Q: The starting design is a nanobody against Clostridium stage III sporulation protein D.

The target sequence is: MSLCNKVQERIIEEANYIITTKHTIRATAKAFNISKSTIYLDVTSRLFSINKDLYYEVRQVLEFNKKWRYSRGGKACQIRKRGKSLND

The nanobody sequence is: QWQLVESGGGLVQAGGSLRLSCTASGFTVSTYIMGWYRQTAGNEREWVAAIYTYGPTAYADSVKGRFTISRDNAKNTVYLQMNSLKPEDTAVYYCAASTPDIDVRSGKADYWGQGTPVTVSS

A model of the two together, with the target as the first chain:
């Protein structure tokens, strides 16, 4: 087995974790003790190269998390917090 | 040869606690996604909790906040601490080991234990 297989296994594990838990990039980074930028790279460009089906499943979770945070409680028209970071 | 052996099941009253153990031989628990599943008669096996090789944990909604999965690599053992038990938690509990390409919720795994029964009386 090559060294690349170990990195690929980590990335697949991160992807399945996100899909199972619905956690954000930030929460996933904390859980794995890996930087947020590394998790982002892992589940975007790297995952796309490894397993496109998992990539799109993770993307659905990340897009759902953005919509929920952005439109939380109808308080994008109701109650919401301003000044959120772009990634997570 | 590989083996997963569960222990710690039994009878407990609602509101009580149990700690299940799963000891592996023939492979190293830290190299697999370790999970707990449960099954009642006539139903499919239900995912309960998982601990990923890097350490993160995940839980089914029905047990979140009440159950805790943990791993002791020195003992090659995975635990499920079950608190605030309900009669609905009554089942045979199985330990399982999976490769990273498995969605833990699928109920598929590479290695399975024989199961330990848990009964929660009201």

How does it sit?

A: Its CDR2 loop lies against the target's helices, with Tyr52, Thr53 and Tyr54 around target Glu13, and Pro56 against target Tyr17, Ala31 and Phe32. In CDR3, Pro100 makes a backbone hydrogen bond to target Asn16, while Arg105 joins framework Trp47 against target Thr20. Numbering is sequential along each chain. All structures and effects on binding here are computed, not measured.

Q: How should the T53Y, P100N variant rank against the starting design?

A: Far below it in predicted binding. Binder Thr53 and Pro100 hydrogen-bond to target Glu13 and Asn16 respectively, and with both replaced, no reliable pose emerges. The starting design remains the current lead.

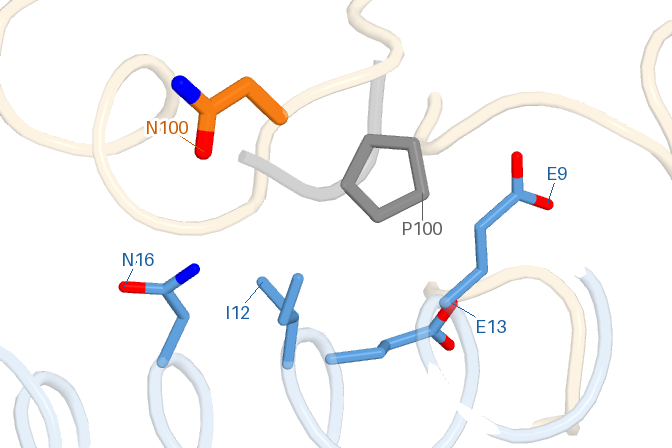
P100N laid onto the earlier pose, with the old side chain gray, the new one orange, and target Glu9, Ile12, Glu13 and Asn16 blue. Each close-up shows one of several predicted models, with close polar atoms joined by dashes; only those that persist from model to model count as bonds in the text.

Q: Does the Y52F, T53R variant show enhanced affinity?

A: Yes, predicted affinity is enhanced, and it becomes the current lead. Binder Phe52 still meets target Glu13 and Tyr17, suggesting the hydroxyl is dispensable. Binder Arg53 trades threonine's side-chain hydrogen bond for salt bridges to target Glu9 and Glu13, a plausible source of the gain.

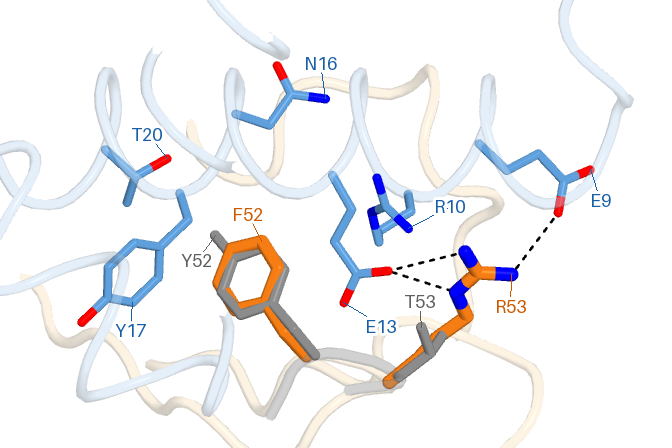
Y52F and T53R beside target Glu9, Glu13 and Tyr17.

Q: Do I33T and D103S improve recognition of the target?

A: No, modelled recognition worsens. Shortening Ile33 in CDR1 loses its contact with target Glu13. Binder Ser103 removes a negative charge near target Glu57 but only grazes target Asn16, perhaps too little to compensate.

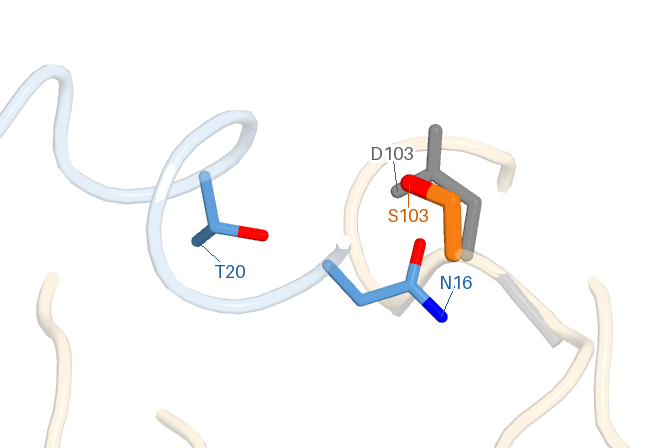
D103S beside target Asn16 and Thr20.

Q: Is A58P with I102L favourable or unfavourable for binding?

A: Strongly unfavourable, by prediction. Binder Ala58 only brushes target Thr20 and Thr21, as binder Ile102 does target Asn16, yet the variant cannot be placed with confidence. Such light contacts do not explain the loss.

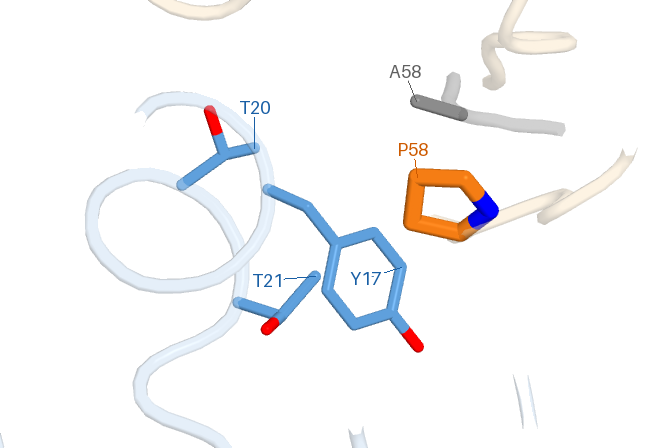
A58P beside target Tyr17, Thr20 and Thr21.

Q: Are P56W and P100E likely to harm binding?

A: Yes, severe harm is predicted, with no dependable pose. Tryptophan may be too large for binder Pro56's place against target Tyr17, Ala31 and Phe32. Glutamate at binder position 100 could also repel target Glu13, which the proline touches.

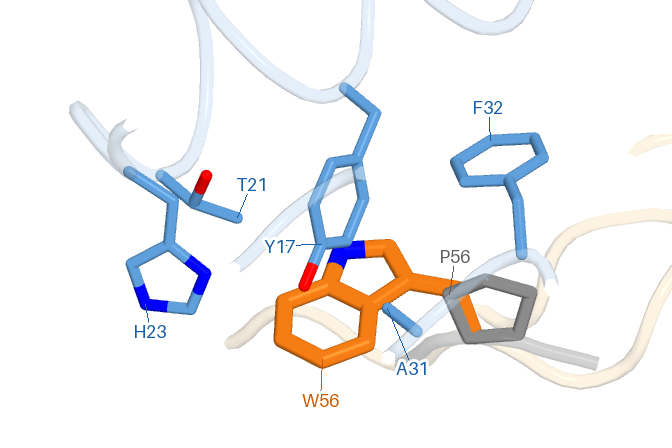
P56W laid onto the earlier pose, near target Tyr17, Ala31 and Phe32.

Q: Is P56M with P100S an upgrade over the current lead?

A: No, it is a large predicted downgrade, and its placement is uncertain. The binder's prolines rest against target Tyr17 and Glu13 respectively. Proline restricts the backbone, so these replacements may loosen the loops, though their separate effects are unknown.

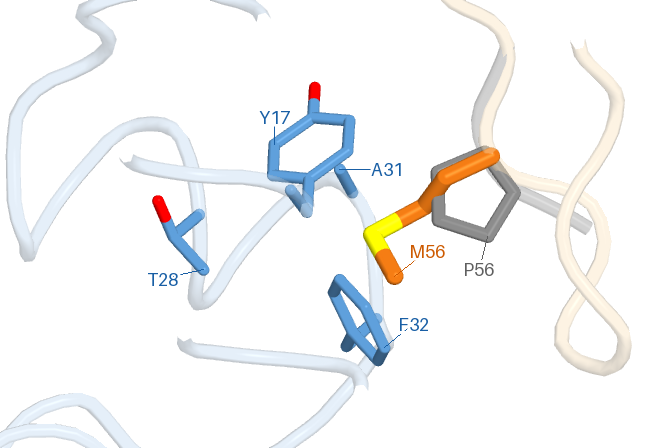
P56M laid onto the earlier pose, near target Tyr17, Ala31 and Phe32.

Q: Where does the I33E, A58Y variant rank?

A: Far below the current lead in predicted binding. The nanobody adopts a different pose: its residue 33 leaves target Glu13 to hydrogen-bond with target His23, and its Tyr58 finds no lasting contact. Repulsion between the two glutamates could contribute to the move.

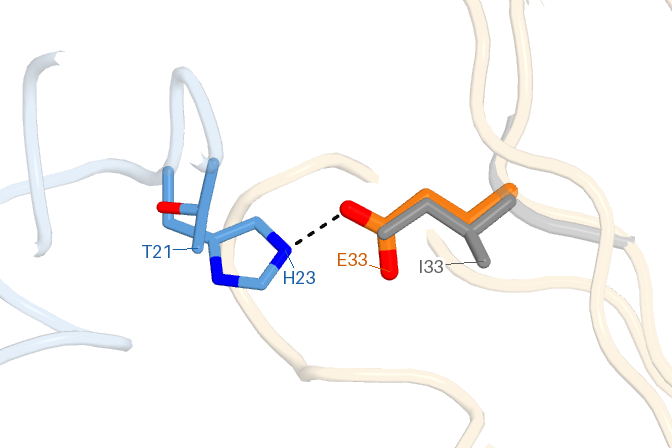
I33E near target Thr21 and His23, with the old binder laid onto the new pose.

Q: Do R53T and D103R enhance affinity?

A: Yes, predicted affinity rises greatly, making this the current lead, with Y52F and D103R carried forward. Binder Asp103 sits near the like-charged target Glu57, whereas Arg103 forms a salt bridge with it and leans on target Leu54. The restored binder Thr53 gives up arginine's salt bridges but regains its side-chain hydrogen bond to target Glu13. Binder Ile102 and Val104 add backbone hydrogen bonds to target Asn16. Turning repulsion into attraction is a plausible explanation, although neither substitution is isolated.

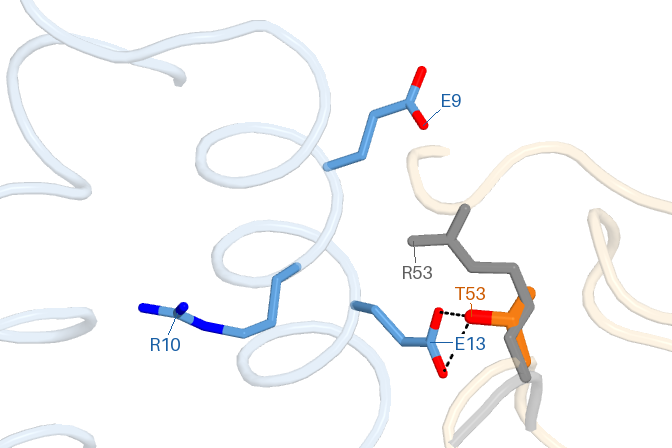
R53T beside target Glu9, Arg10 and Glu13.

Q: Does F52Q with R103K confer improved recognition?

A: No, computed recognition worsens sharply, leaving no convincing pose. Glutamine removes the binder's ring from target Glu13, Asn16 and Tyr17. Lysine keeps the positive charge but may not reproduce arginine's fit against target Leu54 and Glu57.

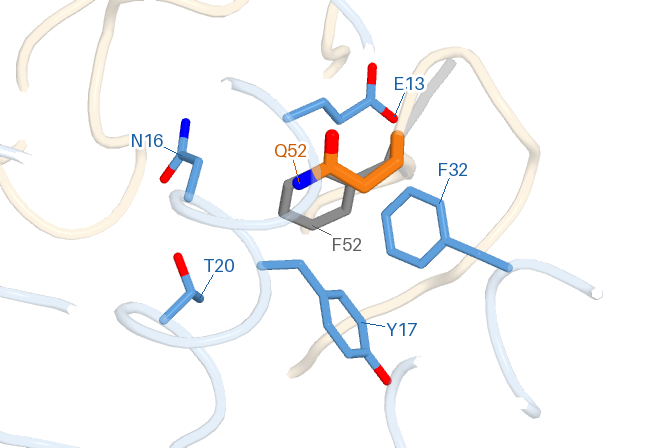
F52Q laid onto the earlier pose, near target Glu13, Asn16 and Tyr17.

Q: Are Y54A and R105L favourable or unfavourable?

A: Neither; the pair is predicted to be neutral, so the current lead stays. Binder Ala54 loses contact with target Arg10 but still touches target Phe32 and keeps its backbone hydrogen bond to target Glu13. Binder Leu105 rests on target Thr20 without arginine's hydrogen bond. Neither original side chain seems essential.

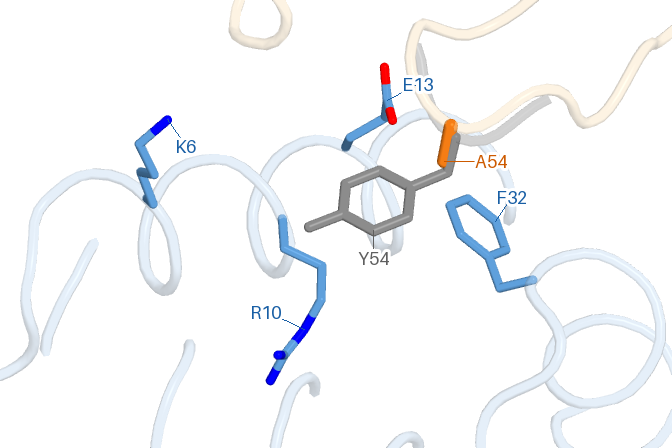
Y54A beside target Arg10, Glu13 and Phe32.

Q: Is I33N with P56L likely to be harmful?

A: Yes, it is expected to be very harmful. Binder Asn33 only skims target Asn16, while binder Leu56 meets the same residues as proline. Nearby, target Glu13 loses its packing with binder Thr53 and its backbone hydrogen bond from binder Tyr54. Despite some new contacts, CDR2 may sit less well.

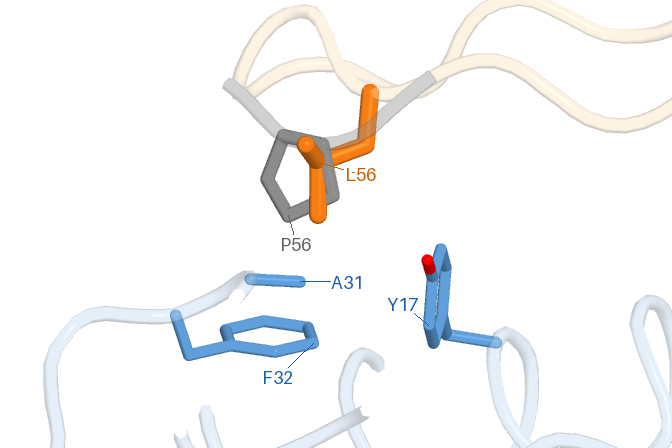
P56L beside target Tyr17, Ala31 and Phe32.

Q: Is the A58Q, V104Q variant an upgrade?

A: No, it is a steep computed downgrade with no trustworthy pose. Binder Val104 lies against target Thr20 and makes a backbone hydrogen bond to target Asn16, while binder Ala58 grazes target Thr20 and Thr21. Longer, polar glutamine may fit poorly at either site.

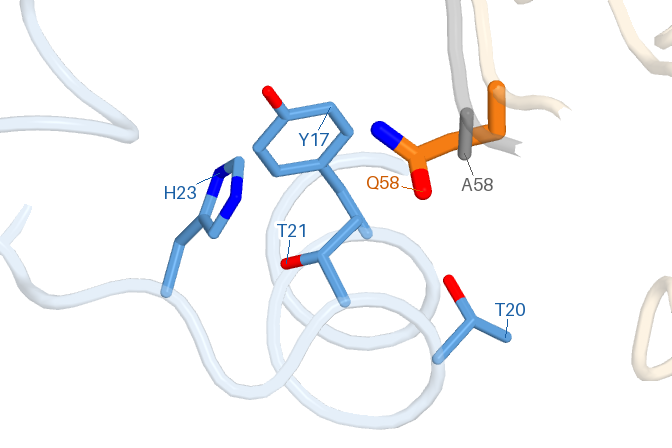
A58Q beside target Tyr17, Thr20 and Thr21.

Q: How does R103D with V104L rank against the current lead?

A: Below it, by prediction. Binder Asp103 loses the contacts with target Leu54 and Glu57, consistent with that patch preferring a positive partner. Binder Leu104 also loses valine's backbone hydrogen bond to target Asn16 and scarcely reaches target Thr20, so either substitution could be responsible.

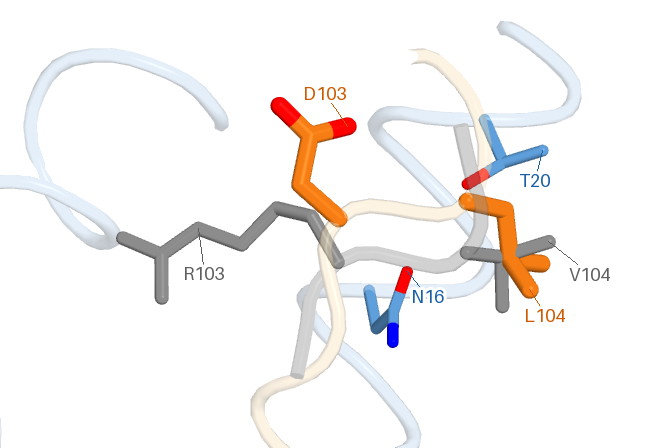
R103D and V104L near target Asn16 and Thr20, with the old binder laid onto the new pose.

Q: Does the A58H, V104W variant show enhanced affinity?

A: No, predicted affinity is greatly diminished, and the pose is unresolved. Both substitutions put rings in place of small binder side chains next to target Thr20, so crowding is a possible cause.

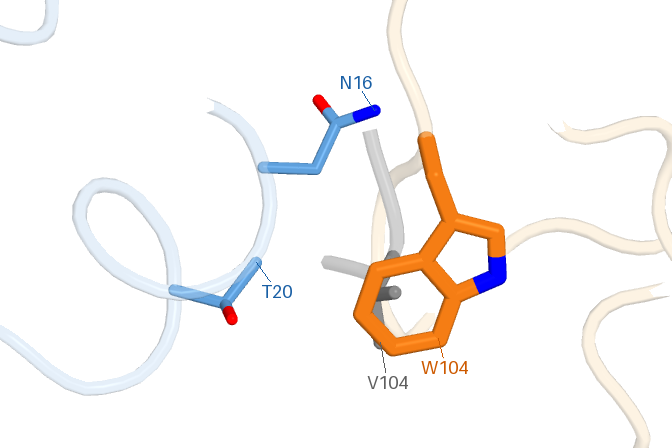
V104W beside target Asn16 and Thr20.

Q: Do Y54R and P100L improve recognition?

A: Yes, modelled recognition improves, and both join the current lead. Binder Arg54 keeps tyrosine's contacts with target Arg10 and Phe32, and replaces the backbone hydrogen bond to target Glu13 with a salt bridge. Binder Leu100 exchanges target Ile12 for Glu9 while retaining its contacts with Glu13 and Asn16. The charge pairing, the new packing or both may outweigh binder Val104's lost backbone hydrogen bond to target Asn16.

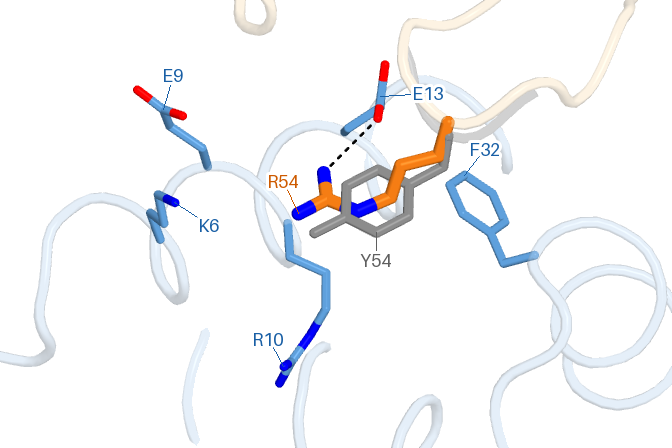
Y54R beside target Arg10, Glu13 and Phe32.

Q: Is R54F with V104L favourable or unfavourable?

A: Unfavourable, as predicted. Binder Phe54 spreads across target Lys6, Glu9, Arg10, Glu13 and Phe32 and regains the backbone hydrogen bond, but cannot form the salt bridge. Binder Leu104 touches target Thr20 as valine does. Broader packing may not replace the charge pair, though leucine could carry its own cost.

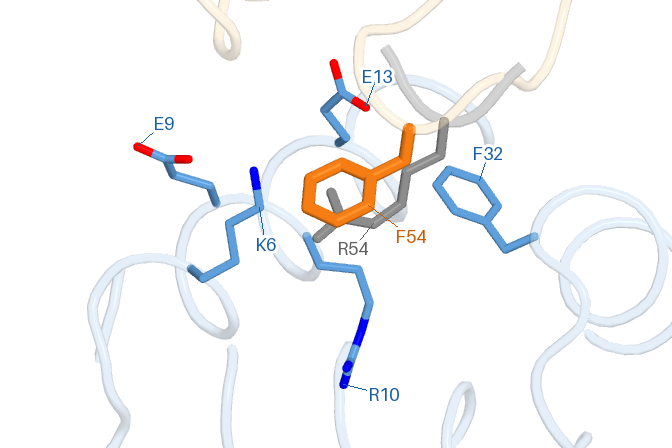
R54F beside target Lys6, Glu9, Arg10, Glu13 and Phe32.

Q: Are F52V and I102T likely to harm binding?

A: Yes, a large loss is predicted, without a reliable pose. Valine probably cannot span target Glu13, Asn16 and Tyr17 as binder Phe52 does. Binder Ile102 bonds to target Asn16 through its backbone, so any effect of threonine may be indirect.

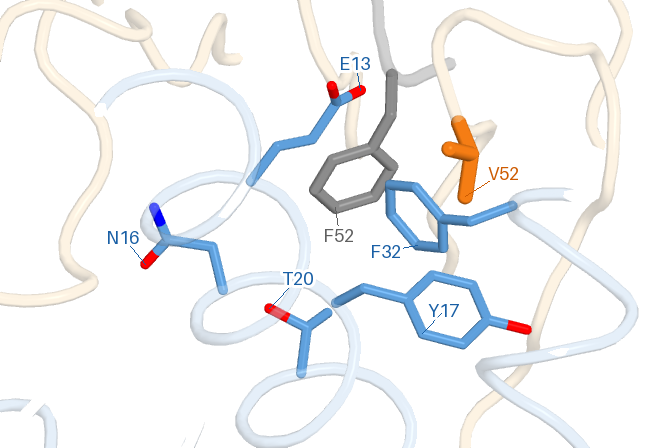
F52V beside target Glu13, Asn16 and Tyr17.

Q: Is L100I with V104D an upgrade?

A: No, it is a major predicted downgrade that cannot be placed confidently. Isoleucine branches closer to the backbone than binder Leu100 and may fit differently against target Glu9 and Glu13. Aspartate introduces a charge where binder Val104 meets target Thr20, which could be costly to bury.

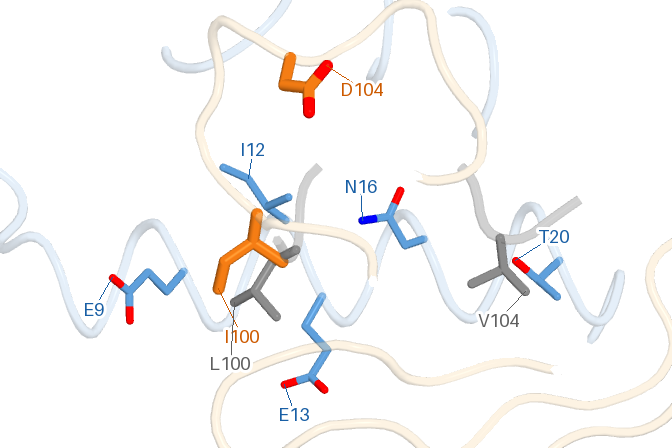
L100I and V104D beside target Glu9, Glu13, Asn16 and Thr20.

Q: How should the I33E, P56T variant be ranked?

A: Far below the current lead in computed binding. The pose shifts, with binder Glu33 hydrogen-bonding to target Asn16 and binder Thr56 to the backbone of target Ala31. These bonds apparently do not make up for the losses, which include proline's packing against target Tyr17 and Phe32 and binder Leu100's backbone hydrogen bond to target Asn16.

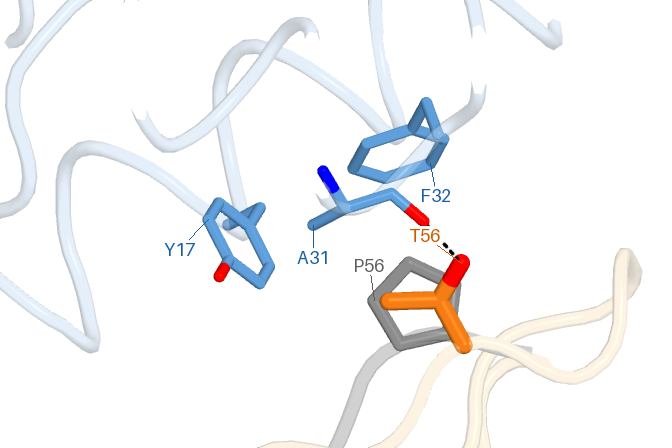
P56T beside target Tyr17, Ala31 and Phe32.

Q: Which design is best overall?

A: The one carrying Y52F, Y54R, P100L and D103R. It is predicted to bind far better than the start, with a confidently modelled interface.

Its sequence is: QWQLVESGGGLVQAGGSLRLSCTASGFTVSTYIMGWYRQTAGNEREWVAAIFTRGPTAYADSVKGRFTISRDNAKNTVYLQMNSLKPEDTAVYYCAASTLDIRVRSGKADYWGQGTPVTVSS

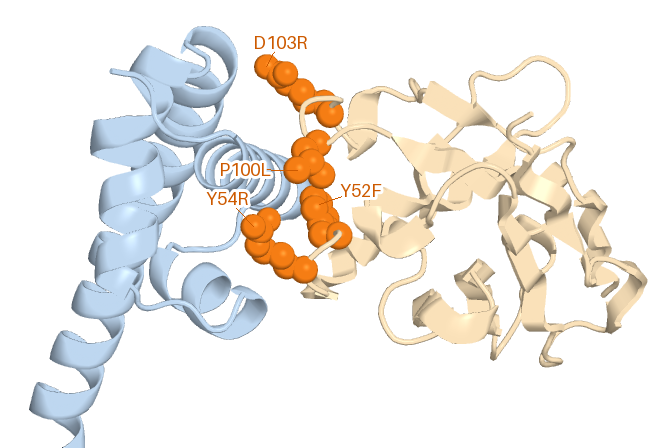
The final complex, with the target pale blue, the binder pale orange and the side chains that differ from the start as orange spheres.

Q: What does this target want from a binder?

A: The predictions favour positive partners for its glutamates: binder Arg54 for target Glu13, and binder Arg103 for target Glu57. They also favour an aromatic ring at binder position 52 and proline at 56 against target Tyr17, with binder Thr53 hydrogen-bonding to target Glu13, although arginine is accepted at 53 too. In CDR3, they favour leucine or proline at 100 and isoleucine at 102, presenting backbone to target Asn16, and compact valine at 104 against target Thr20. Binder positions 54 and 105 appear more tolerant of change.

They disfavour acidic residues near the target's glutamates, removing the ring at binder position 52, enlarging binder Ala58, and replacing binder Ile33, Pro56 or Val104. Because the substitutions come in pairs, each single-position preference remains an inference.